Engineer: A tryptophan on a strand stands out among the helix and loop residues of this site. The target is an RloB domain-containing protein from Pseudomonadota, and the binder is an 87-residue helical minibinder.

Target sequence: MRRPQRRRIPQRRRLFVGCEGESERGYGAFLTRLIEDQQLAVHLDLVVLQPGGGDPCGIVELAARRIAQKQKSRGEPYDRKIVLLDADRLGAVPERDQRLFQLSRRENIHLVWQRPCHEATLLHHIDGCERLDPQSTAGALRELRRRWNDYQKGMSANRLAERLDLDAVHRAAAVEQDLAVFLTEIGLVR

Starting binder sequence: QSEAELEEEDNQAMAEILVQRFRRLARQFNDPDASKKERKSLAKELKRLLEHILKLKKATPNLSKKLLKEIKEVRKIFKKVVKKLNQ

Analyst: Every structure here comes from a model, and every effect on binding is predicted by scoring those structures, with nothing measured. At the start, binder helix 1 runs from the target's R105 and F101, past L90 and that tryptophan, W113, to the loop bearing D133 and Q135. Helix 2 meets the target around P94.

Engineer: What happens with E7->Q/R24->L, both on binder helix 1?

Analyst: That candidate is expected to be a much weaker binder. Originally, E7 only grazes target R105, while R24 lies against target R115, P116 and Q135 and forms a salt bridge with D133. The candidate has no reliable modelled pose. Losing the arginine is the likelier cause, though this pair cannot separate the swaps.

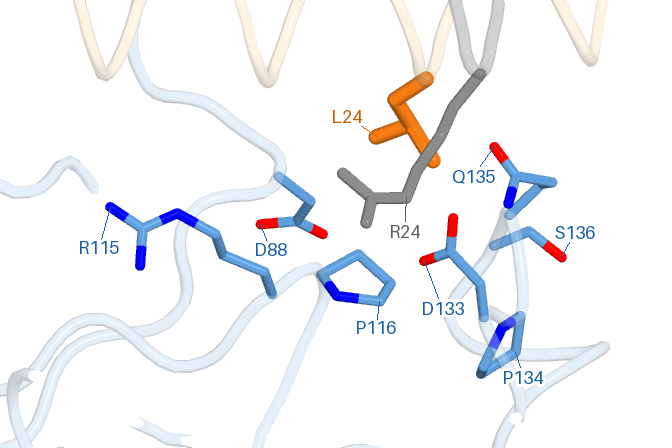
Binder swap R24->L near target R115, P116, D133 and Q135, with the old side chain gray, the new one orange and target residues blue. Each close-up shows one of several predicted models, with close polar atoms joined by dashes; a bond that most other predictions lack is treated as absent in the text.

Engineer: And L18->F, on the same helix?

Analyst: By the score it is far inferior to the start, which remains the baseline. L18 rests on target L90, and with phenylalanine the binder cannot be placed with confidence. A rigid aromatic ring may be too bulky there.

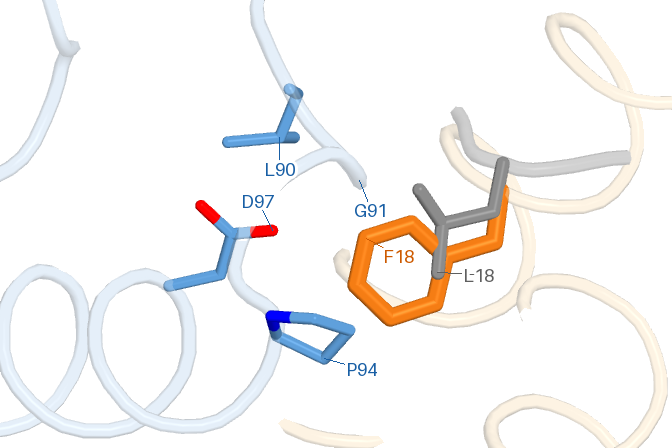
Binder swap L18->F beside target L90, G91, P94 and D97.

Engineer: How does R24->K fare, keeping the positive charge?

Analyst: A much weaker binder is expected. Lysine keeps the salt bridge to target D133 and the contact with Q135, and adds a hydrogen bond to the P134 backbone, while binder D10 gains packing against target R105. However, lysine leaves target R115 and P116, suggesting that arginine's reach and broad, flat tip matter beyond its charge.

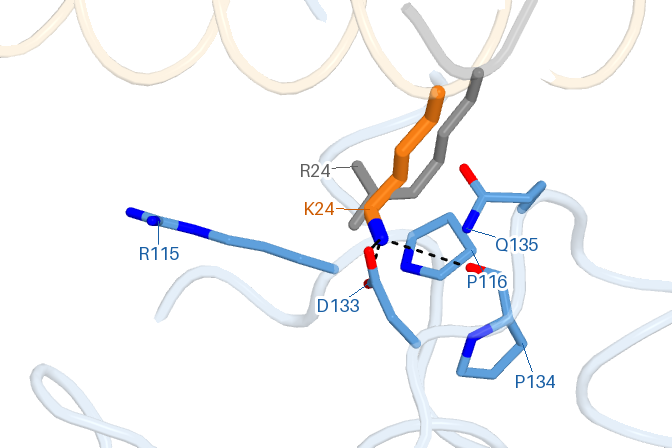
Binder swap R24->K among target R115, P116, D133, P134 and Q135.

Engineer: What about I17->L, midway along helix 1?

Analyst: It is superior by the score and becomes the baseline. Both isomers sit against target L90 and W113. Leucine branches farther from the backbone and generally suits helices better, so it may fit this hydrophobic patch more comfortably. The gain comes despite binder N11 losing its hydrogen bond to target Q98, and binder R24 its salt bridge to target D133.

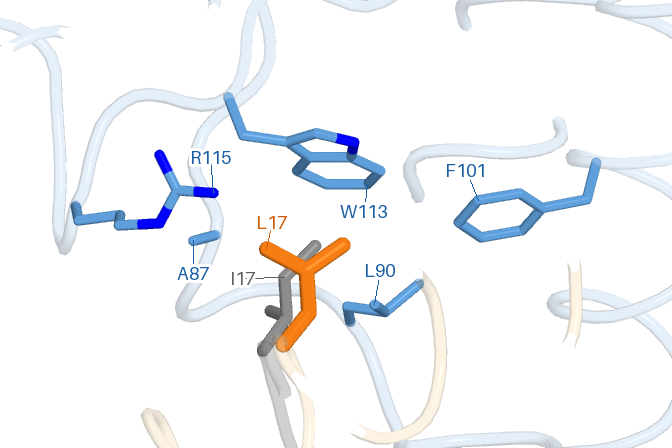
Binder swap I17->L with target L90, F101 and W113.

Engineer: Over on helix 2, what does H52->Y do?

Analyst: It is expected to make a stronger binder, and it carries forward. Histidine touches target P94 and D97. Tyrosine keeps both, reaches G91 and hydrogen-bonds to D97. The longer side chain plausibly covers more surface while bringing its hydroxyl to the carboxylate.

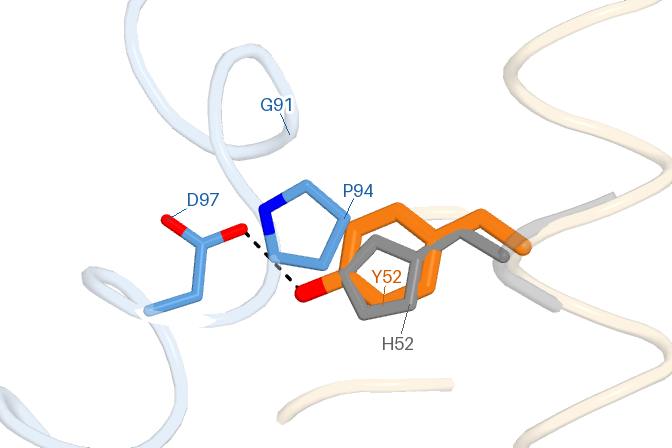
Binder swap H52->Y against target G91, P94 and D97.

Engineer: Does A13->E on helix 1 change anything?

Analyst: The score is about level, so alanine stays. It only brushes target F101, whereas glutamate packs against the ring. Placing a charge beside a hydrophobic surface may offset the added contact.

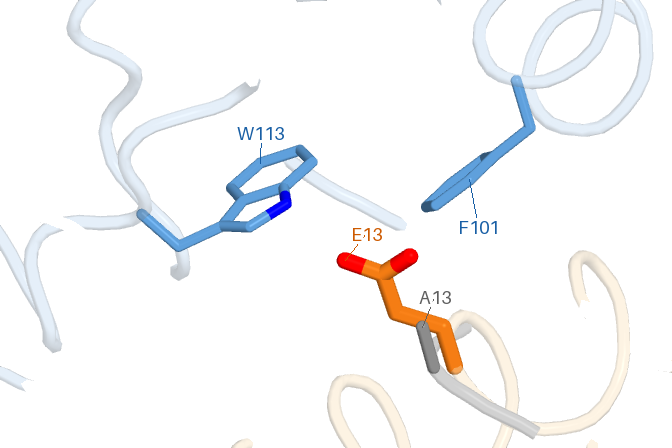
Binder swap A13->E near target F101 and W113.

Engineer: Suppose helix 1 takes L6->P/R24->S.

Analyst: That is far inferior by the score. Proline keeps leucine's contact with target R105 and adds a backbone hydrogen bond to it, but binder E3 loses its salt bridge to that arginine. Serine trades R24's packing on target P116 and Q135 for a hydrogen bond to the Q135 backbone. Proline may disturb the helix, serine may be too short, or both.

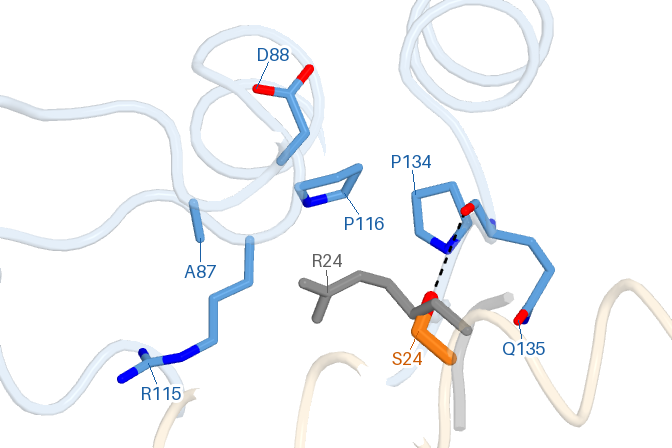
Binder swap R24->S near target D88, R115, P116 and Q135.

Engineer: What comes of Q20->M/R27->W, toward the end of that helix?

Analyst: The candidate is expected to be a much weaker binder. Q20's hydrogen bond to target R115 gives way to simple packing. Tryptophan still touches target Q135 but lacks R27's salt bridge to target D133, although binder R24 regains one. This polar region seems to prefer polar partners, but neither swap can be blamed alone.

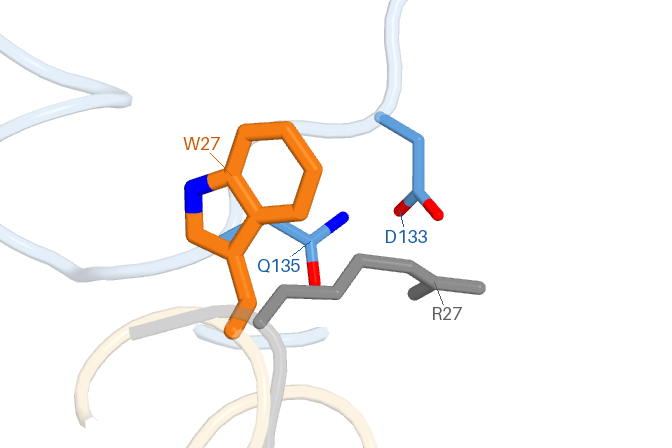
Binder swap R27->W beside target D133 and Q135.

Engineer: And L17->M/R48->V, on helices 1 and 2?

Analyst: The score puts it far below the baseline. There, L17 nestles against target L90 and W113, and R48 hydrogen-bonds to the backbone of target G91. No dependable pose emerges after the swaps. Methionine is more flexible than leucine, and valine's side chain cannot make that bond, so either could contribute.

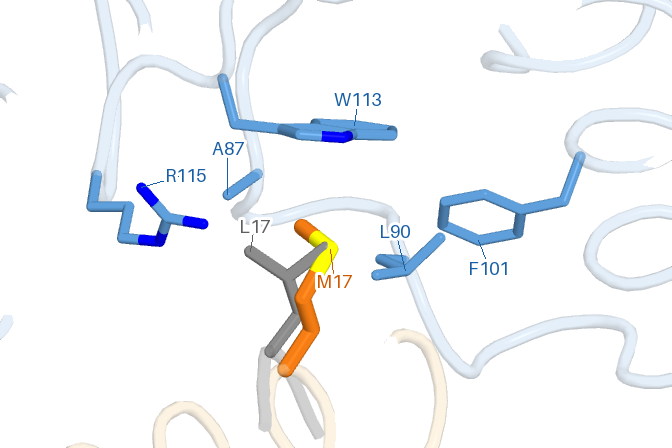
Binder swap L17->M with target L90, F101 and W113.

Engineer: How about D10->E, early in helix 1?

Analyst: It is expected to bind much more weakly. Aspartate contacts target F101 and R105 and pairs with the arginine's charge. Glutamate leaves the binding arrangement uncertain. Since the charge is unchanged, the extra methylene probably spoils the spacing.

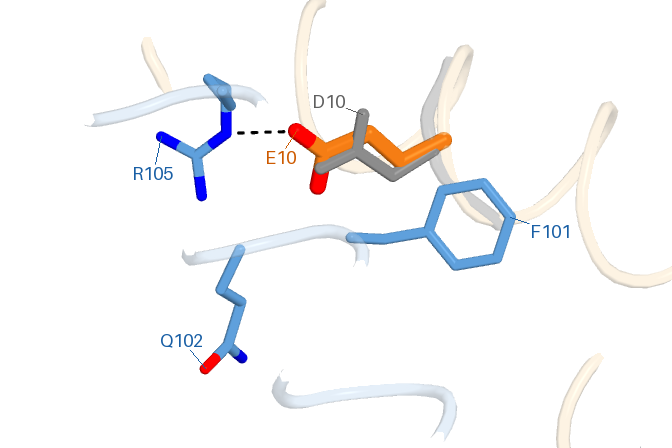
Binder swap D10->E near target F101, Q102 and R105.

Engineer: What about M14->I/K76->E, on helices 1 and 3?

Analyst: This is expected to be a stronger binder, and both swaps enter the baseline. Like methionine, isoleucine lies against target D97, Q98 and F101, and binder N11 recovers its hydrogen bond to Q98. Neither residue at binder position 76 makes lasting contact with the target. A stiffer side chain at 14 is a plausible explanation, but no candidate isolates it.

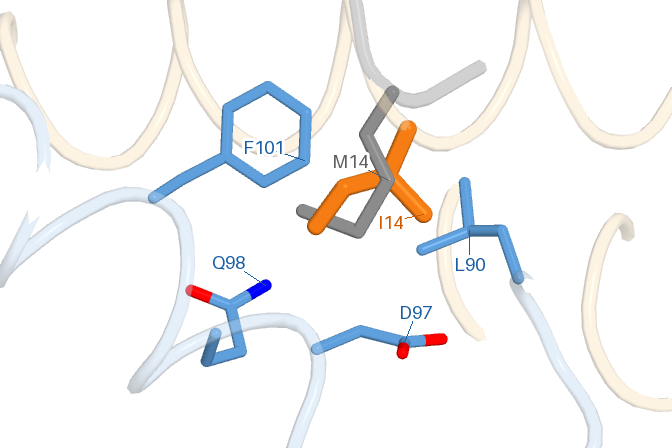
Binder swap M14->I among target L90, D97, Q98 and F101.

Engineer: How does A13->E behave on this baseline?

Analyst: Again the score hardly moves, and the swap is dropped. Alanine and glutamate both pack against target F101 here, so the longer side chain appears to add little.

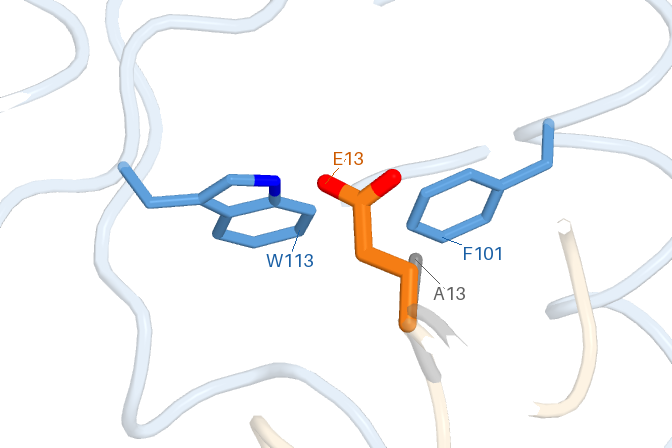
Binder swap A13->E alongside target F101 and W113.

Engineer: And I14->V, one carbon smaller?

Analyst: Valine is far inferior by the score. It retains target D97 and F101 but loses isoleucine's contact with Q98. Both residues branch at the beta carbon, so branching alone seems insufficient without the length to span this patch.

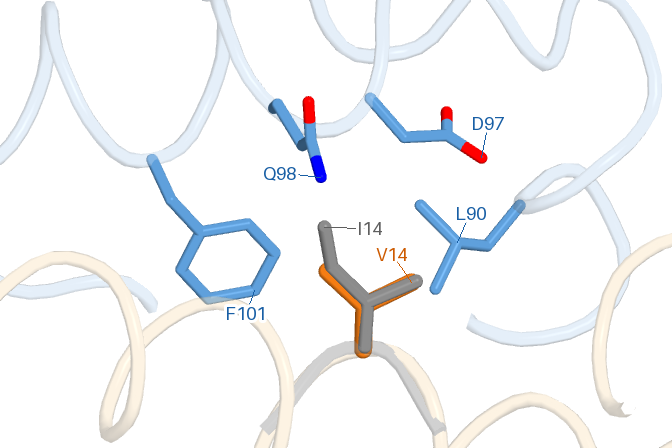
Binder swap I14->V among target L90, D97, Q98 and F101.

Engineer: What does D10->L/L56->A give, across helices 1 and 2?

Analyst: The prediction is a much weaker binder, with no trustworthy pose. D10 touches target F101 and forms a salt bridge with R105, which leucine cannot do, while binder L56 only skims target Q98. Together with the glutamate result, that points toward position 10, though L56->A may contribute.

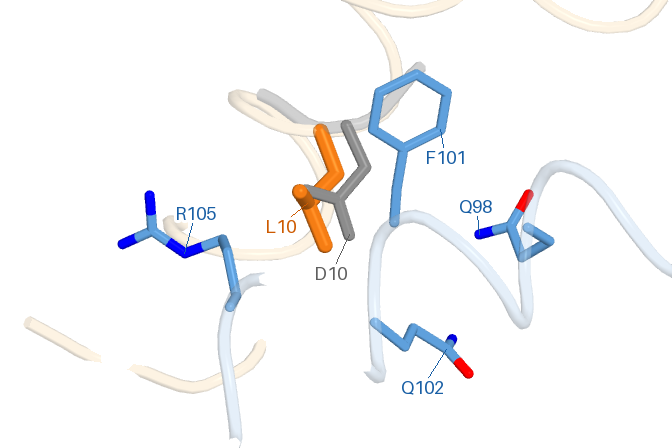
Binder swap D10->L near target Q98, F101, Q102 and R105.

Engineer: What about E7->Q by itself?

Analyst: It is comparable by the score, so glutamate stays. E7 makes only glancing contact with target Q102, whereas glutamine hydrogen-bonds to Q98 and Q102, perhaps merely replacing bonds to water. This suggests that R24->L drove the loss in their earlier pairing, although the baseline has since changed.

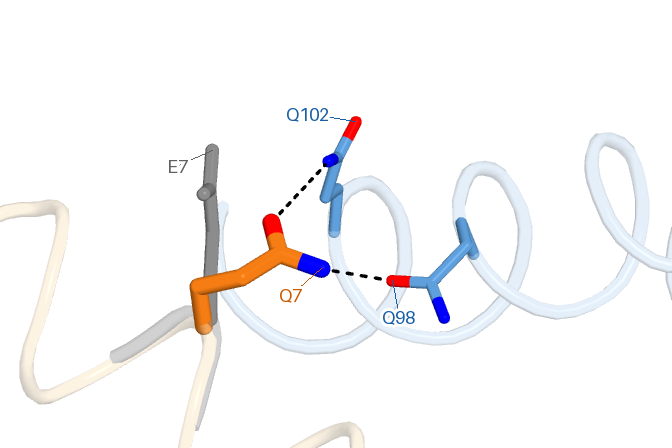
Binder swap E7->Q beside target Q98 and Q102.

Engineer: How does R27->K do, late in helix 1?

Analyst: Predicted binding is about the same, and the baseline stands. Lysine keeps the salt bridge to target D133 and the packing against Q135, losing the hydrogen bond to Q135. Unlike position 24, this position seems content with either positive side chain.

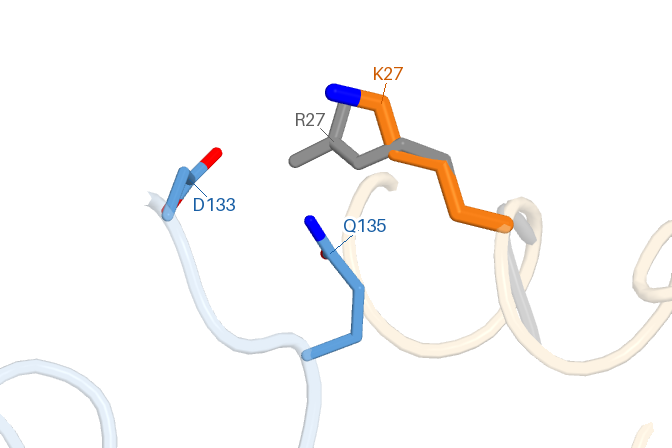
Binder swap R27->K with target D133 and Q135.

Engineer: And E38->Q, on helix 2?

Analyst: It roughly ties with the baseline and is not kept. Neither residue engages the target consistently, which probably explains why removing the charge matters so little.

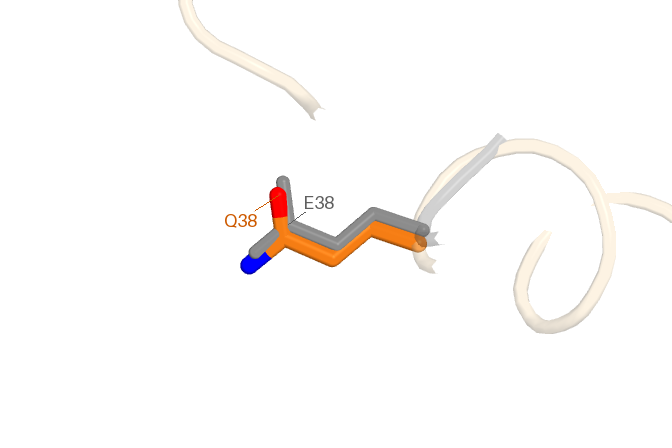
Binder swap E38->Q, with no target residue close enough to be drawn.

Engineer: What about K55->S, farther along that helix?

Analyst: The score is essentially unchanged, so lysine remains. Neither it nor serine holds a stable contact with the target, so the interface appears to ask little of this position.

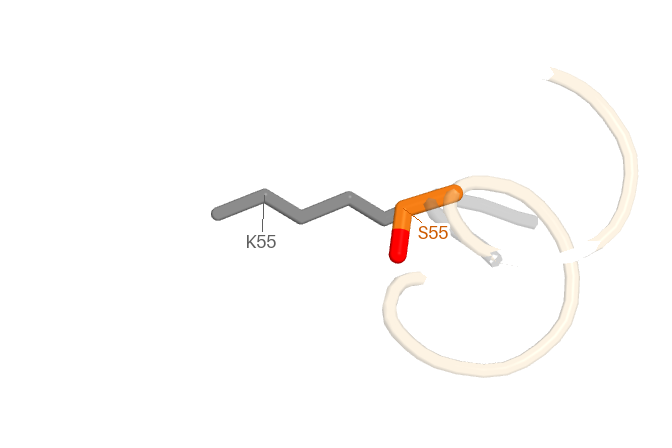
Binder swap K55->S, with no target residue near enough to show.

Engineer: Which design is best overall?

Analyst: The one carrying M14->I/I17->L/H52->Y/K76->E. It is expected to be a much stronger binder than the start, and its interface is modelled with confidence.

Its sequence is: QSEAELEEEDNQAIAELLVQRFRRLARQFNDPDASKKERKSLAKELKRLLEYILKLKKATPNLSKKLLKEIKEVREIFKKVVKKLNQ

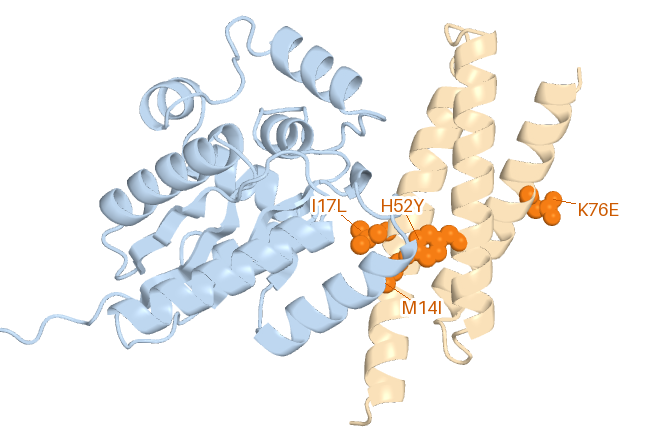
The whole final complex, with the target pale blue, the binder pale orange and the side chains that differ from the start as orange spheres.

Engineer: So what does this target want from a binder?

Analyst: The predictions favor a helix with closely fitted aliphatic side chains at its center: isoleucine at 14 against target D97, Q98 and F101, and leucine at 17 against target L90 and W113. From helix 2, they favor tyrosine at 52, covering target G91 and P94 and hydrogen-bonding to D97 and the P94 backbone.

Polar residues flank that center. On one side, binder D10 pairs with target R105. On the other, binder Q20 hydrogen-bonds to target R115, binder R21 to the backbone of target D88 and L90, and binder Q28 to the backbone of target Q135. Arginine is favored at 24, where it ends up against target P116 and Q135 with a salt bridge to D88, while either arginine or lysine at 27 serves target D133.

The predictions argue against phenylalanine at 18, valine at 14 and even the conservative replacements of D10 and R24. Proline at 6, hydrophobic residues at 20 and 27, and methionine at 17 with valine at 48 are also suspect, though they appear only in paired swaps. Extra contacts from positions 7 and 13 bring no predicted gain, so the side chains' length and shape at the main contacts deserve attention first.